# Designing an antibody Fv against YhcF

The target is YhcF, a GntR-family DNA-binding transcriptional regulator from Eubacteriales: MEFRTDIPIYRQIATSIKEQIASGCLHPGDKLLSVREYSVFYEVSALTIQRAMQLLDREGVIHSQKGVGSFVKDGAGEIVKKDMVARLVKEFVTSMKNTGASKDEIMKLVEREAGEQEYDGT

The starting Fv, numbered sequentially along each chain: VH: QVQLKESGPGILQPSQTLSLTCSFSGFSLFFFYLMQSWIRQPSGKGLEWLAHIFVFESNQYNPSLKSRLKISKDTSNNQVFLKITSVDTADTATYYCVQGTMGYWGQGTSVTVSS VL: DIVLTQSPGSLAVSLGQRATISCRASESLFNINMNYLHWYQQKPGQPPKLLIYRVDKRASGIPDRFSGSGSRTDFTLTINPVEADDVATYYCQQSLLGLITFGAGTKLEIK

Co-folded model of the target and the binder:
């Protein structure tokens, strides 16, 4: 996996696992790889994987069962969806502000686009 | 309906860079959260996965080709791109773009690397 | 990397009979609880079409004469009864943590 240099690697790994959940590569109830196995898969240190797994646990995406392993939590999909939407909105607003758009201009554009856009195939 | 359309150069010379575009239309509620992929198939042969891209670009590549592959996207135009550097005749194939967990495939674009 | 070995490479089956296609995965360094093994049908001039996902679940619109079974490294696609429309090449595919490997394919023909 290619890692960006401006984001901590453990956060990028946590995002990768969340994206696997959102896309259906991982399902609720699935057993995750061990720290050692993820270290081989992502080509990073065990410490980096531990930090990523701890972050996912804190966010309610996974949980651990002692002596068994870590698992994708029931409800993880909703948590991941909410997180991804919030990040997309934040990135959009940041991008618009970088072009010099004001809050009112951003809101006006969103309102027009949402009102005019037709959902094809839905 | 979800629709995918690949486009590419058709014919290349060895050592050139192959650039492919996948254009998406017909959104479902979760298109922004689905991964997009490139898969190729040489004529009369099997399928070979090339790359995945996700909305936040936790990109994944076929390890045997990783050094030659670059996947990217333009979300404002609903496009995904694949570049393959230093092509040779082994890169001659039909190239497919795929949405999600392989439920939606484009019709493919034929690429020939002539020597 | 996981290698998927399909057998047979081709088979000819009479209409109304059972066709059985095998897929064997090489052993992985990873311990995976869920079998992410899928089956695709590809007719000449068309892209692949998903038949079976996660070993034994039929994709939307796939008739129940297609079924999948297996676990760990040994998987089977069964077509029963075989119909004329089933002339195609069939691929198994494994997605291990997003990494994808395909089998070499099995061509099904009608006797």
């Amino acid at each position: 996996m290619e890692f960006r240099t401006d984001i901590p690697i453990y956060r990028q790994i946590a995002t990768s696992i969340k994206e696997q959940i959102a896309s259906g590569c991982l399902h609720p109830g699935d057993k995750l790889l061990s720290v050692r196995e993820y270290s081989v898969f992502y080509e990073v240190s065990a410490l980096t994987i531990q930090r990523a797994m701890q972050l996912l646990d804190r966010e309610g995406v996974i949980h651990s069962q002692k002596g068994v392993g870590s698992f994708v939590k029931d409800g993880a999909g909703e948590i991941v969806k909410k997180d991804m939407v919030a990040r997309l909105v934040k990135e959009f607003v940041t991008s618009m502000k970088n072009t010099g758009a004001s809050k009112d201009e951003i809101m006006k554009l969103v309102e027009r686009e949402a009102g005019e856009q037709e959902y094809d195939g839905t | 309906q979800v629709q995918l359309k690949e486009s590419g150069p058709g014919i290349l010379q060895p050592s050139q860079t192959l650039s492919l575009t996948c254009s998406f239309s017909g959104f479902s509620l979760f298109f922004f959260y689905l991964m997009q992929s490139w898969i190729r198939q040489p004529s009369g042969k099997g399928l070979e996965w090339l790359a995945h891209i996700f909305v936040f670009e936790s990109n994944q590549y076929n390890p045997s080709l990783k050094s030659r592959l670059k996947i990217s996207k333009d979300t404002s135009n609903n496009q995904v791109f694949l570049k393959i550097t230093s092509v040779d005749t082994a890169d001659t194939a039909t190239y497919y773009c795929v949405q999600g967990t392989m439920g939606y495939w484009g019709q493919g674009t034929s690429v020939t690397v002539s020597s | 990397d996981i290698v998927l070995t399909q057998s047979p490479g081709s088979l000819a089956v009479s209409l109304g009979q059972r066709a059985t296609i095998s897929c064997r995965a090489s052993e992985s360094l990873f311990n995976i609880n869920m079998n992410y093994l899928h089956w695709y049908q590809q007719k000449p001039g068309q892209p692949p079409k998903l038949l079976i996902y996660r070993v034994d679940k039929r994709a939307s619109g796939i008739p129940d004469r297609f079924s999948g079974s297996g676990s760990r490294t040994d998987f089977t696609l069964t077509i029963n009864p075989v119909e004329a429309d089933d002339v195609a090449t069939y691929y198994c595919q494994q997605s291990l943590l997003g990494l994808i490997t395909f089998g070499a394919g099995t061509k099904l023909e009608i006797k």

Every structure and outcome below is a computed prediction, not a laboratory measurement.

Step 1. Heavy-chain Phe56Leu comes with heavy-chain Asn59Lys. Phe56 lies against target Thr15, Glu19, Met84, Arg87 and Leu88, while Asn59 grazes target Met1. On this prediction, the swaps would weaken binding, so the starting design remains the current lead. The binder shifts and Leu56 loses target Met84, perhaps because leucine covers less surface than a ring.

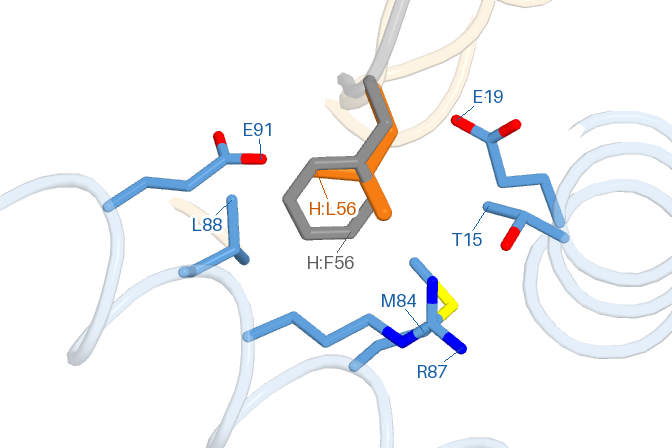
Heavy-chain Phe56Leu near target Glu19, Met84 and Leu88, with the old side chain gray, the new orange and target residues blue. Dashes in these pictures mark polar contacts in a single prediction; the text goes by what most predictions agree on, which may be fewer bonds.

Step 2. Light-chain Asn31Leu and Ile32Tyr replace a backbone hydrogen bond to target Glu37 and a faint touch on target Leu33. With both in place, the binder is predicted to bind far worse. No reliable complex emerges, so contacts cannot explain why.

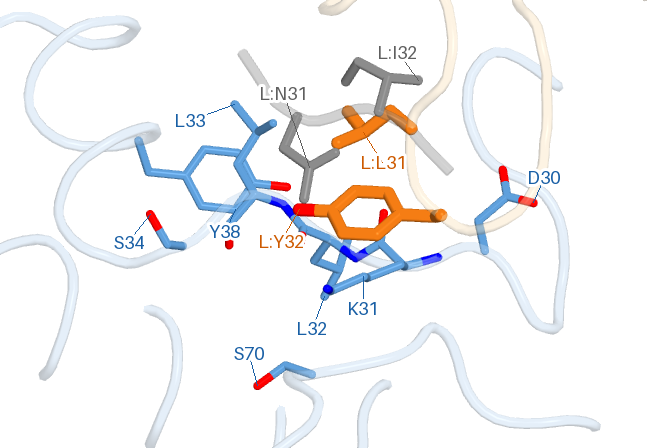
Light-chain Asn31Leu and Ile32Tyr, overlaid on the earlier pose, near target Asp30, Lys31 and Leu33.

Step 3. Heavy-chain Phe30Leu and Ser58Gly join light-chain Phe30Tyr. The old residues respectively touch target Lys81, hydrogen-bond to target Glu19, and cover target Leu33, Glu37, Val40 and Phe41. This form is expected to grip much less tightly. Its placement is uncertain, though glycine's lack of a hydroxyl for Glu19 may contribute.

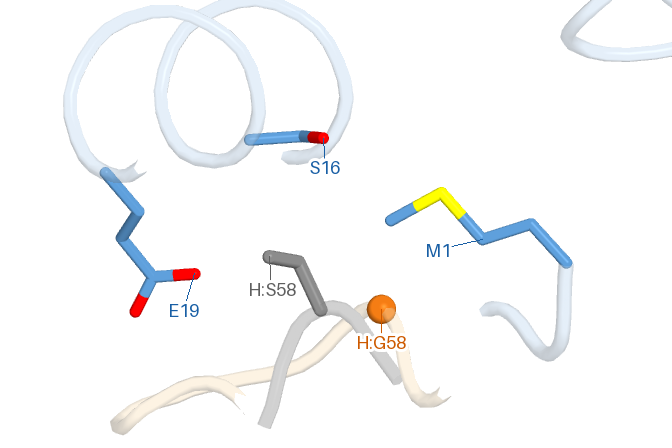
Heavy-chain Ser58Gly beside target Met1, Ser16 and Glu19.

Step 4. Heavy-chain Phe56Leu, at the ring spanning target Glu19 and Met84, accompanies light-chain Ser95Asp, at a site without lasting contact. On this prediction, binding would be far weaker. No dependable pose results. The new charge might disturb its loop, compounding the ring's loss.

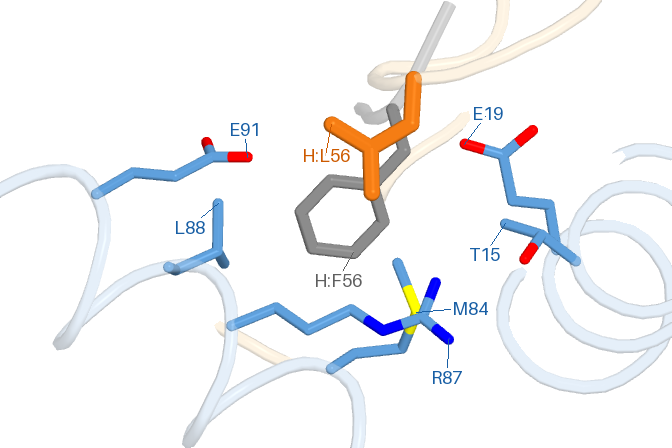
Heavy-chain Phe56Leu among target Thr15, Glu19, Met84 and Arg87.

Step 5. Heavy-chain Met35Leu and Ser58Arg join light-chain Leu29His. Met35 touches target Ser23 and Cys25, Ser58 bonds to target Glu19, and Leu29 grazes target Glu37. With these swaps in place, predicted binding is much worse. The complex is unresolved; arginine could pair with glutamate but may be too long here.

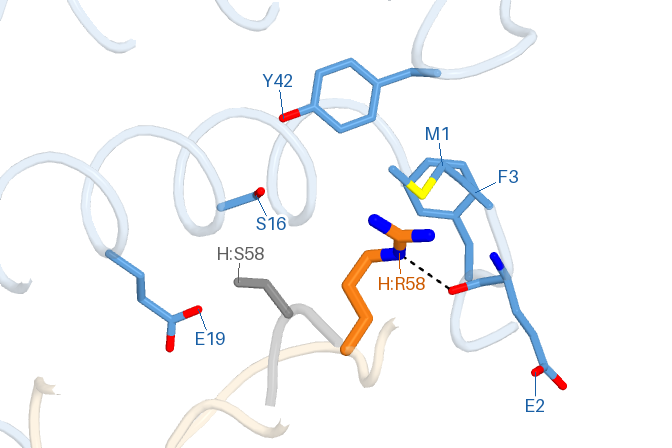
Heavy-chain Ser58Arg near target Met1, Ser16 and Glu19.

Step 6. Light-chain Leu29Arg and Tyr36Asn alter the faint touch on target Glu37 and a ring that meets target Cys25 and His27 and hydrogen-bonds to Asp30. This form is predicted to grip about as tightly, and the lead stands. Asn36 only brushes target Cys25, but light-chain Arg54 gains a salt bridge to target Asp30, possibly compensating.

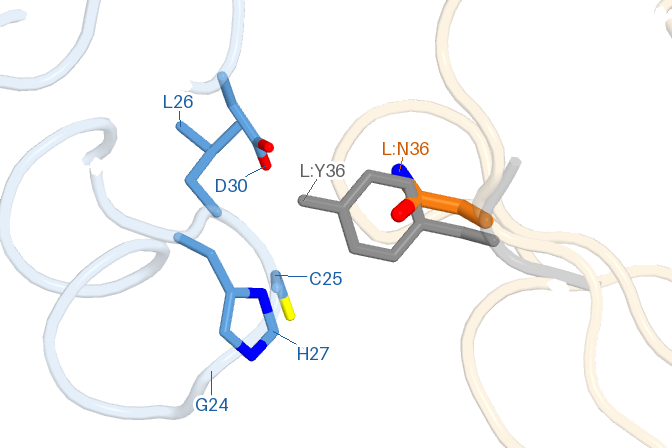
Light-chain Tyr36Asn near target Cys25, His27 and Asp30.

Step 7. Heavy-chain Phe27Leu, at a site without steady contact, accompanies heavy-chain Phe56Leu, at the ring reaching from target Thr15 to Leu88. On this prediction, the pair would weaken binding. Leu56 now loses target Leu88, again suggesting that leucine cannot span the whole patch.

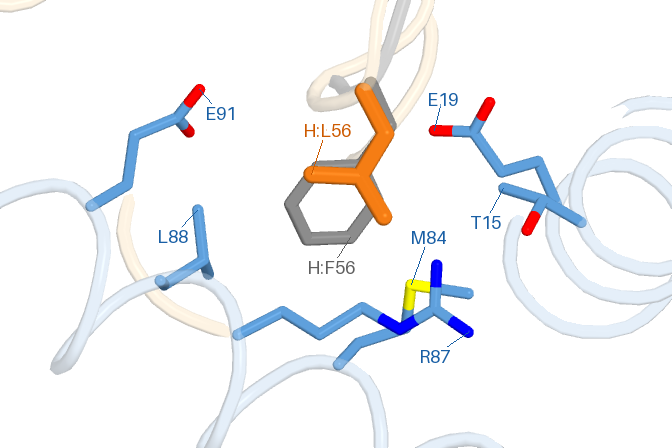
Heavy-chain Phe56Leu near target Glu19, Arg87 and Leu88.

Step 8. Heavy-chain Phe31Leu and Gln60Phe join light-chain Met34Arg. Only Gln60 has even faint regular contact, with target Ser16, Gln20 and Phe41. With these in place, the binder is predicted to bind better and becomes the current lead. Phe60 settles against target Gln20 and Phe41. Arg34 meets target His27, hydrogen-bonds to the Pro28 backbone and forms a salt bridge with Asp30. Ring packing and charge pairing may both help.

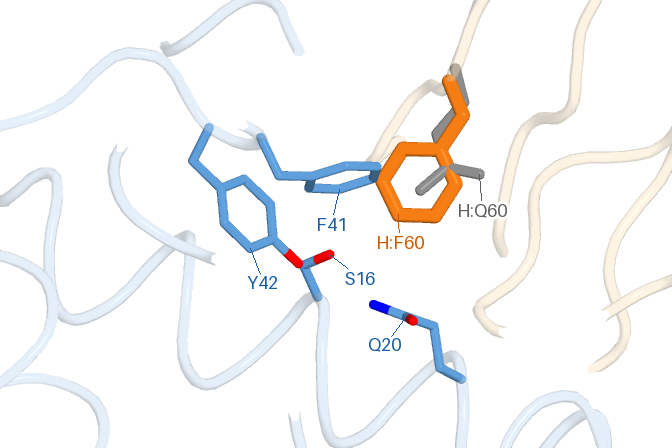
Heavy-chain Gln60Phe beside target Gln20, Phe41 and Tyr42.

Step 9. Heavy-chain Phe56Leu is paired with light-chain Asn31Leu. Phe56 holds its usual patch, while Asn31 now touches target Asp30 and hydrogen-bonds to the Lys31 backbone. This form is expected to grip far less tightly. Leu56 loses target Met84 and Leu88, and the nonpolar Leu31 disengages, so two separate footholds probably suffer.

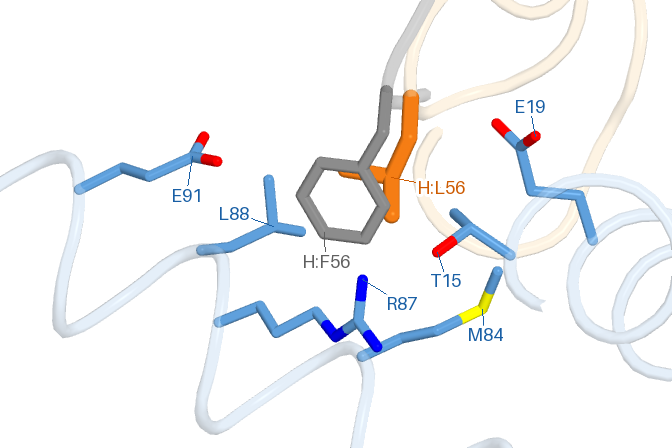
Heavy-chain Phe56Leu near target Thr15, Met84, Arg87 and Leu88.

Step 10. Heavy-chain Leu29Arg and Phe56Ile change a residue without steady contact and the ring over target Glu19 and Met84. On this prediction, binding would be much weaker. No trustworthy pose appears. Branched isoleucine may fit poorly, or arginine may unsettle its own loop.

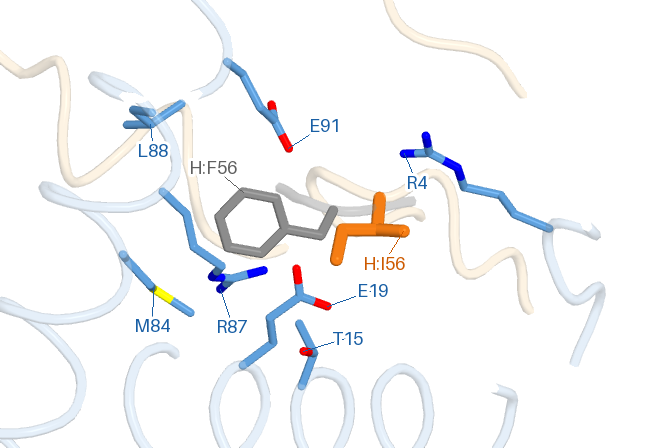
Heavy-chain Phe56Ile among target Glu19, Met84 and Leu88.

Step 11. The swaps are heavy-chain Tyr33Asn, Val55Phe and Phe56Leu. Tyr33 has no stable contact in the current lead, while Val55 and Phe56 both touch target Met84 and Leu88. With all three in place, predicted binding is worse. Phe55 keeps target Leu88, but Leu56 retains only target Thr15 and Glu19. A neighboring ring apparently cannot substitute for Phe56.

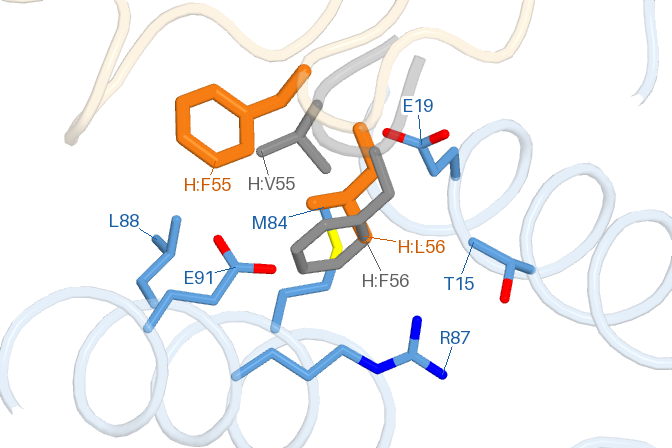
Heavy-chain Val55Phe and Phe56Leu near target Glu19, Met84 and Leu88.

Step 12. Heavy-chain Leu34Tyr and Val55Leu join light-chain Tyr36Pro. Leu34 touches target Ser23, Val55 touches target Met84 and Leu88, and Tyr36 hydrogen-bonds to target His27 and Asp30. This form is predicted to grip less tightly. Tyr34 merely skims the target, Leu55 loses Met84, and Pro36 loses contact. These scattered losses probably add up.

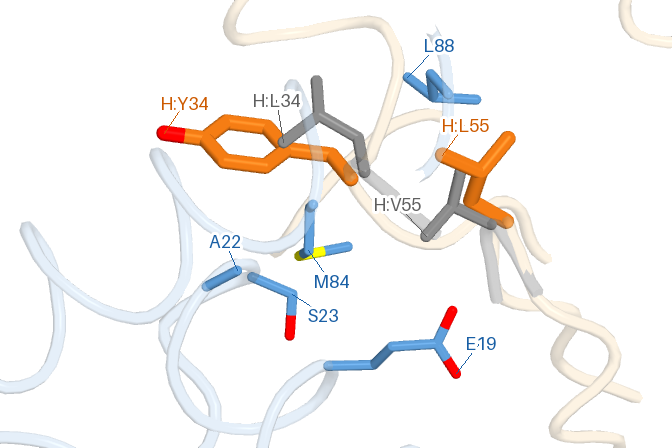
Heavy-chain Leu34Tyr and Val55Leu near target Ala22, Ser23 and Leu88.

Step 13. Heavy-chain Thr101His accompanies light-chain Gly98Leu. Thr101 touches target Gly24, and Gly98 has no steady partner. On this prediction, binding would be stronger, and the variant becomes the current lead. His101 hydrogen-bonds to the backbone of target Ser23 and Cys25, while Leu98 rests on target Gln20 and Phe41. Histidine plausibly satisfies exposed backbone groups as leucine fills empty space.

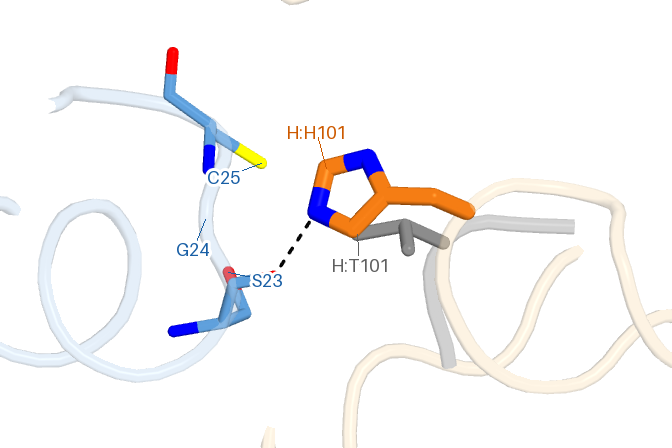
Heavy-chain Thr101His beside target Ser23, Gly24 and Cys25.

Step 14. Heavy-chain Ser58Arg joins light-chain Asn31Lys and Arg54His. The old residues hydrogen-bond to target Glu19, the Lys31 backbone and His27, respectively. With these swaps in place, the binder is expected to bind far worse. No credible complex forms, and disturbing three polar contacts together may be too much.

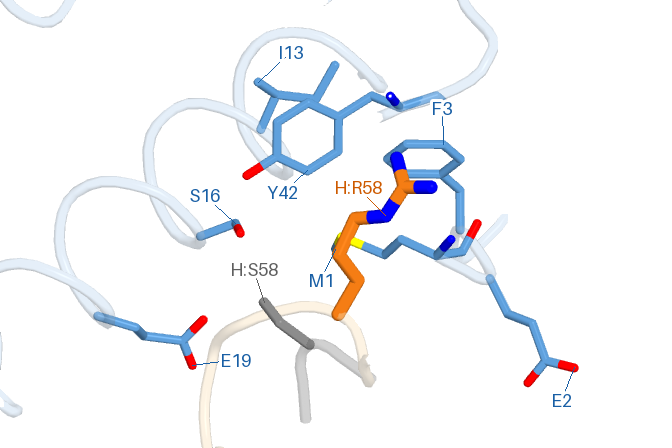
Heavy-chain Ser58Arg, overlaid on the earlier pose, near target Met1, Ser16 and Glu19.

Step 15. Heavy-chain Leu31Tyr and Phe56Met join light-chain Tyr36Asp. Leu31 has no regular partner, Phe56 covers its usual patch, and Tyr36 bonds to target His27 and Asp30. This form is predicted to grip less tightly. Met56 preserves the ring's contacts, but Asp36 disengages and light-chain Asn31 loses its hold. Repulsion from target Asp30 is one possible cause.

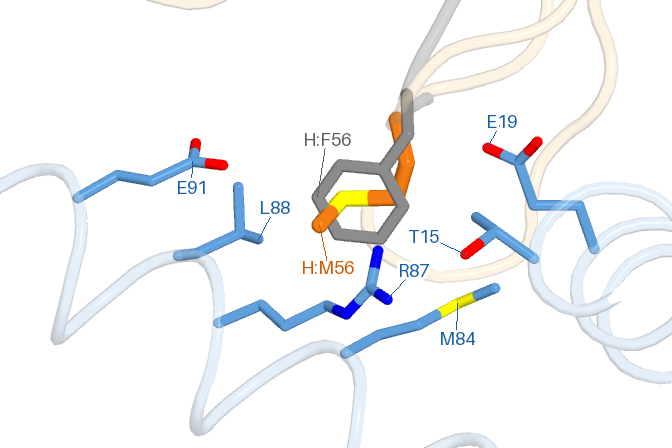
Heavy-chain Phe56Met among target Glu19, Met84, Arg87 and Leu88.

Step 16. Heavy-chain Val55Phe accompanies light-chain Ile32Tyr. Val55 touches target Glu19, Met84 and Leu88, and Ile32 touches target Asp30, Lys31 and Phe71. On this prediction, binding would be about the same, so the lead stands. Phe55 keeps target Leu88 and gains a backbone bond to Glu19, while Tyr32 moves to target Gly29. Both sites seem to tolerate rings.

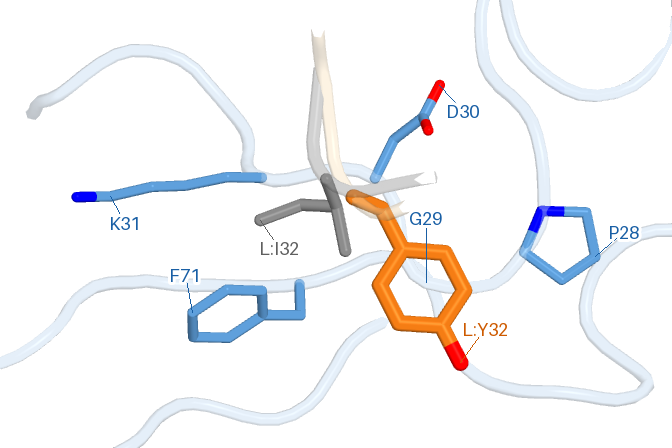
Light-chain Ile32Tyr near target Gly29, Lys31 and Phe71.

Step 17. Heavy-chain Glu57Gly accompanies light-chain Asn33Lys. Glu57 grazes target Glu19, and Asn33 has no lasting contact. With both in place, the binder is predicted to bind better and takes the lead. Lys33 only brushes target Pro28, Gly29 and Asp74, while heavy-chain Asn59 gains a hydrogen bond to target Glu2. Direct contacts explain little, but removing an acid near Glu19 and adding a base near Asp74 may improve the charge match.

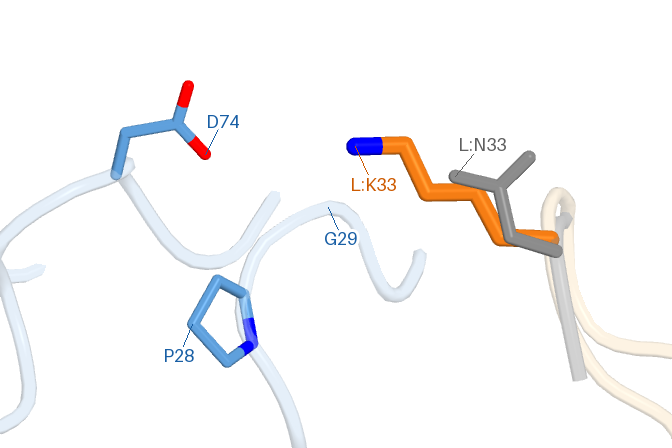
Light-chain Asn33Lys near target Pro28, Gly29 and Asp74.

The best design carries the swaps from steps 8, 13 and 17, and is predicted to bind far better than the start, with a confidently modelled interface: VH: QVQLKESGPGILQPSQTLSLTCSFSGFSLFLFYLMQSWIRQPSGKGLEWLAHIFVFGSNFYNPSLKSRLKISKDTSNNQVFLKITSVDTADTATYYCVQGHMGYWGQGTSVTVSS VL: DIVLTQSPGSLAVSLGQRATISCRASESLFNIKRNYLHWYQQKPGQPPKLLIYRVDKRASGIPDRFSGSGSRTDFTLTINPVEADDVATYYCQQSLLLLITFGAGTKLEIK

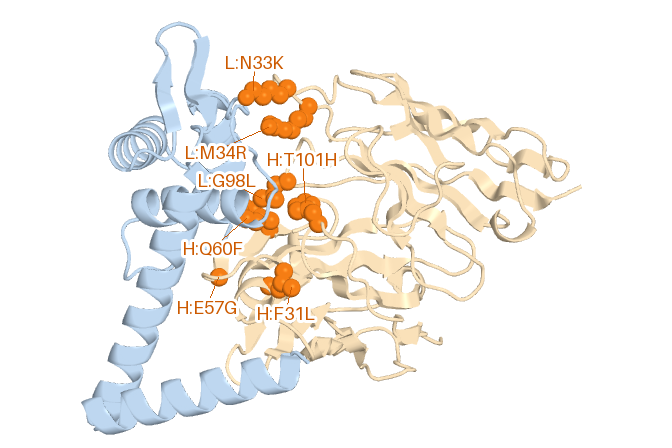
The final complex, target pale blue and binder pale orange, with side chains changed from the start as orange spheres.

The predictions favor keeping heavy-chain Phe56 across target Thr15, Glu19, Met84, Arg87 and Leu88, with small, polar heavy-chain Ser58 bonding to Glu19. Around target Phe41 they favor hydrophobic bulk, from heavy-chain Phe60 and light-chain Leu98. The target's loop from Gly24 to Lys31 suits heavy-chain His101 against Cys25, positive light-chain Arg34 at Asp30, and polar light-chain Asn31 at the Lys31 backbone. Light-chain Tyr36 also bonds to Asp30, though it proves replaceable in one variant.

They argue against replacing heavy-chain Phe56 or Ser58 or light-chain Asn31, and against acids facing target Glu19 or Asp30. Because every swap arrives with others, these preferences remain inferences about individual positions.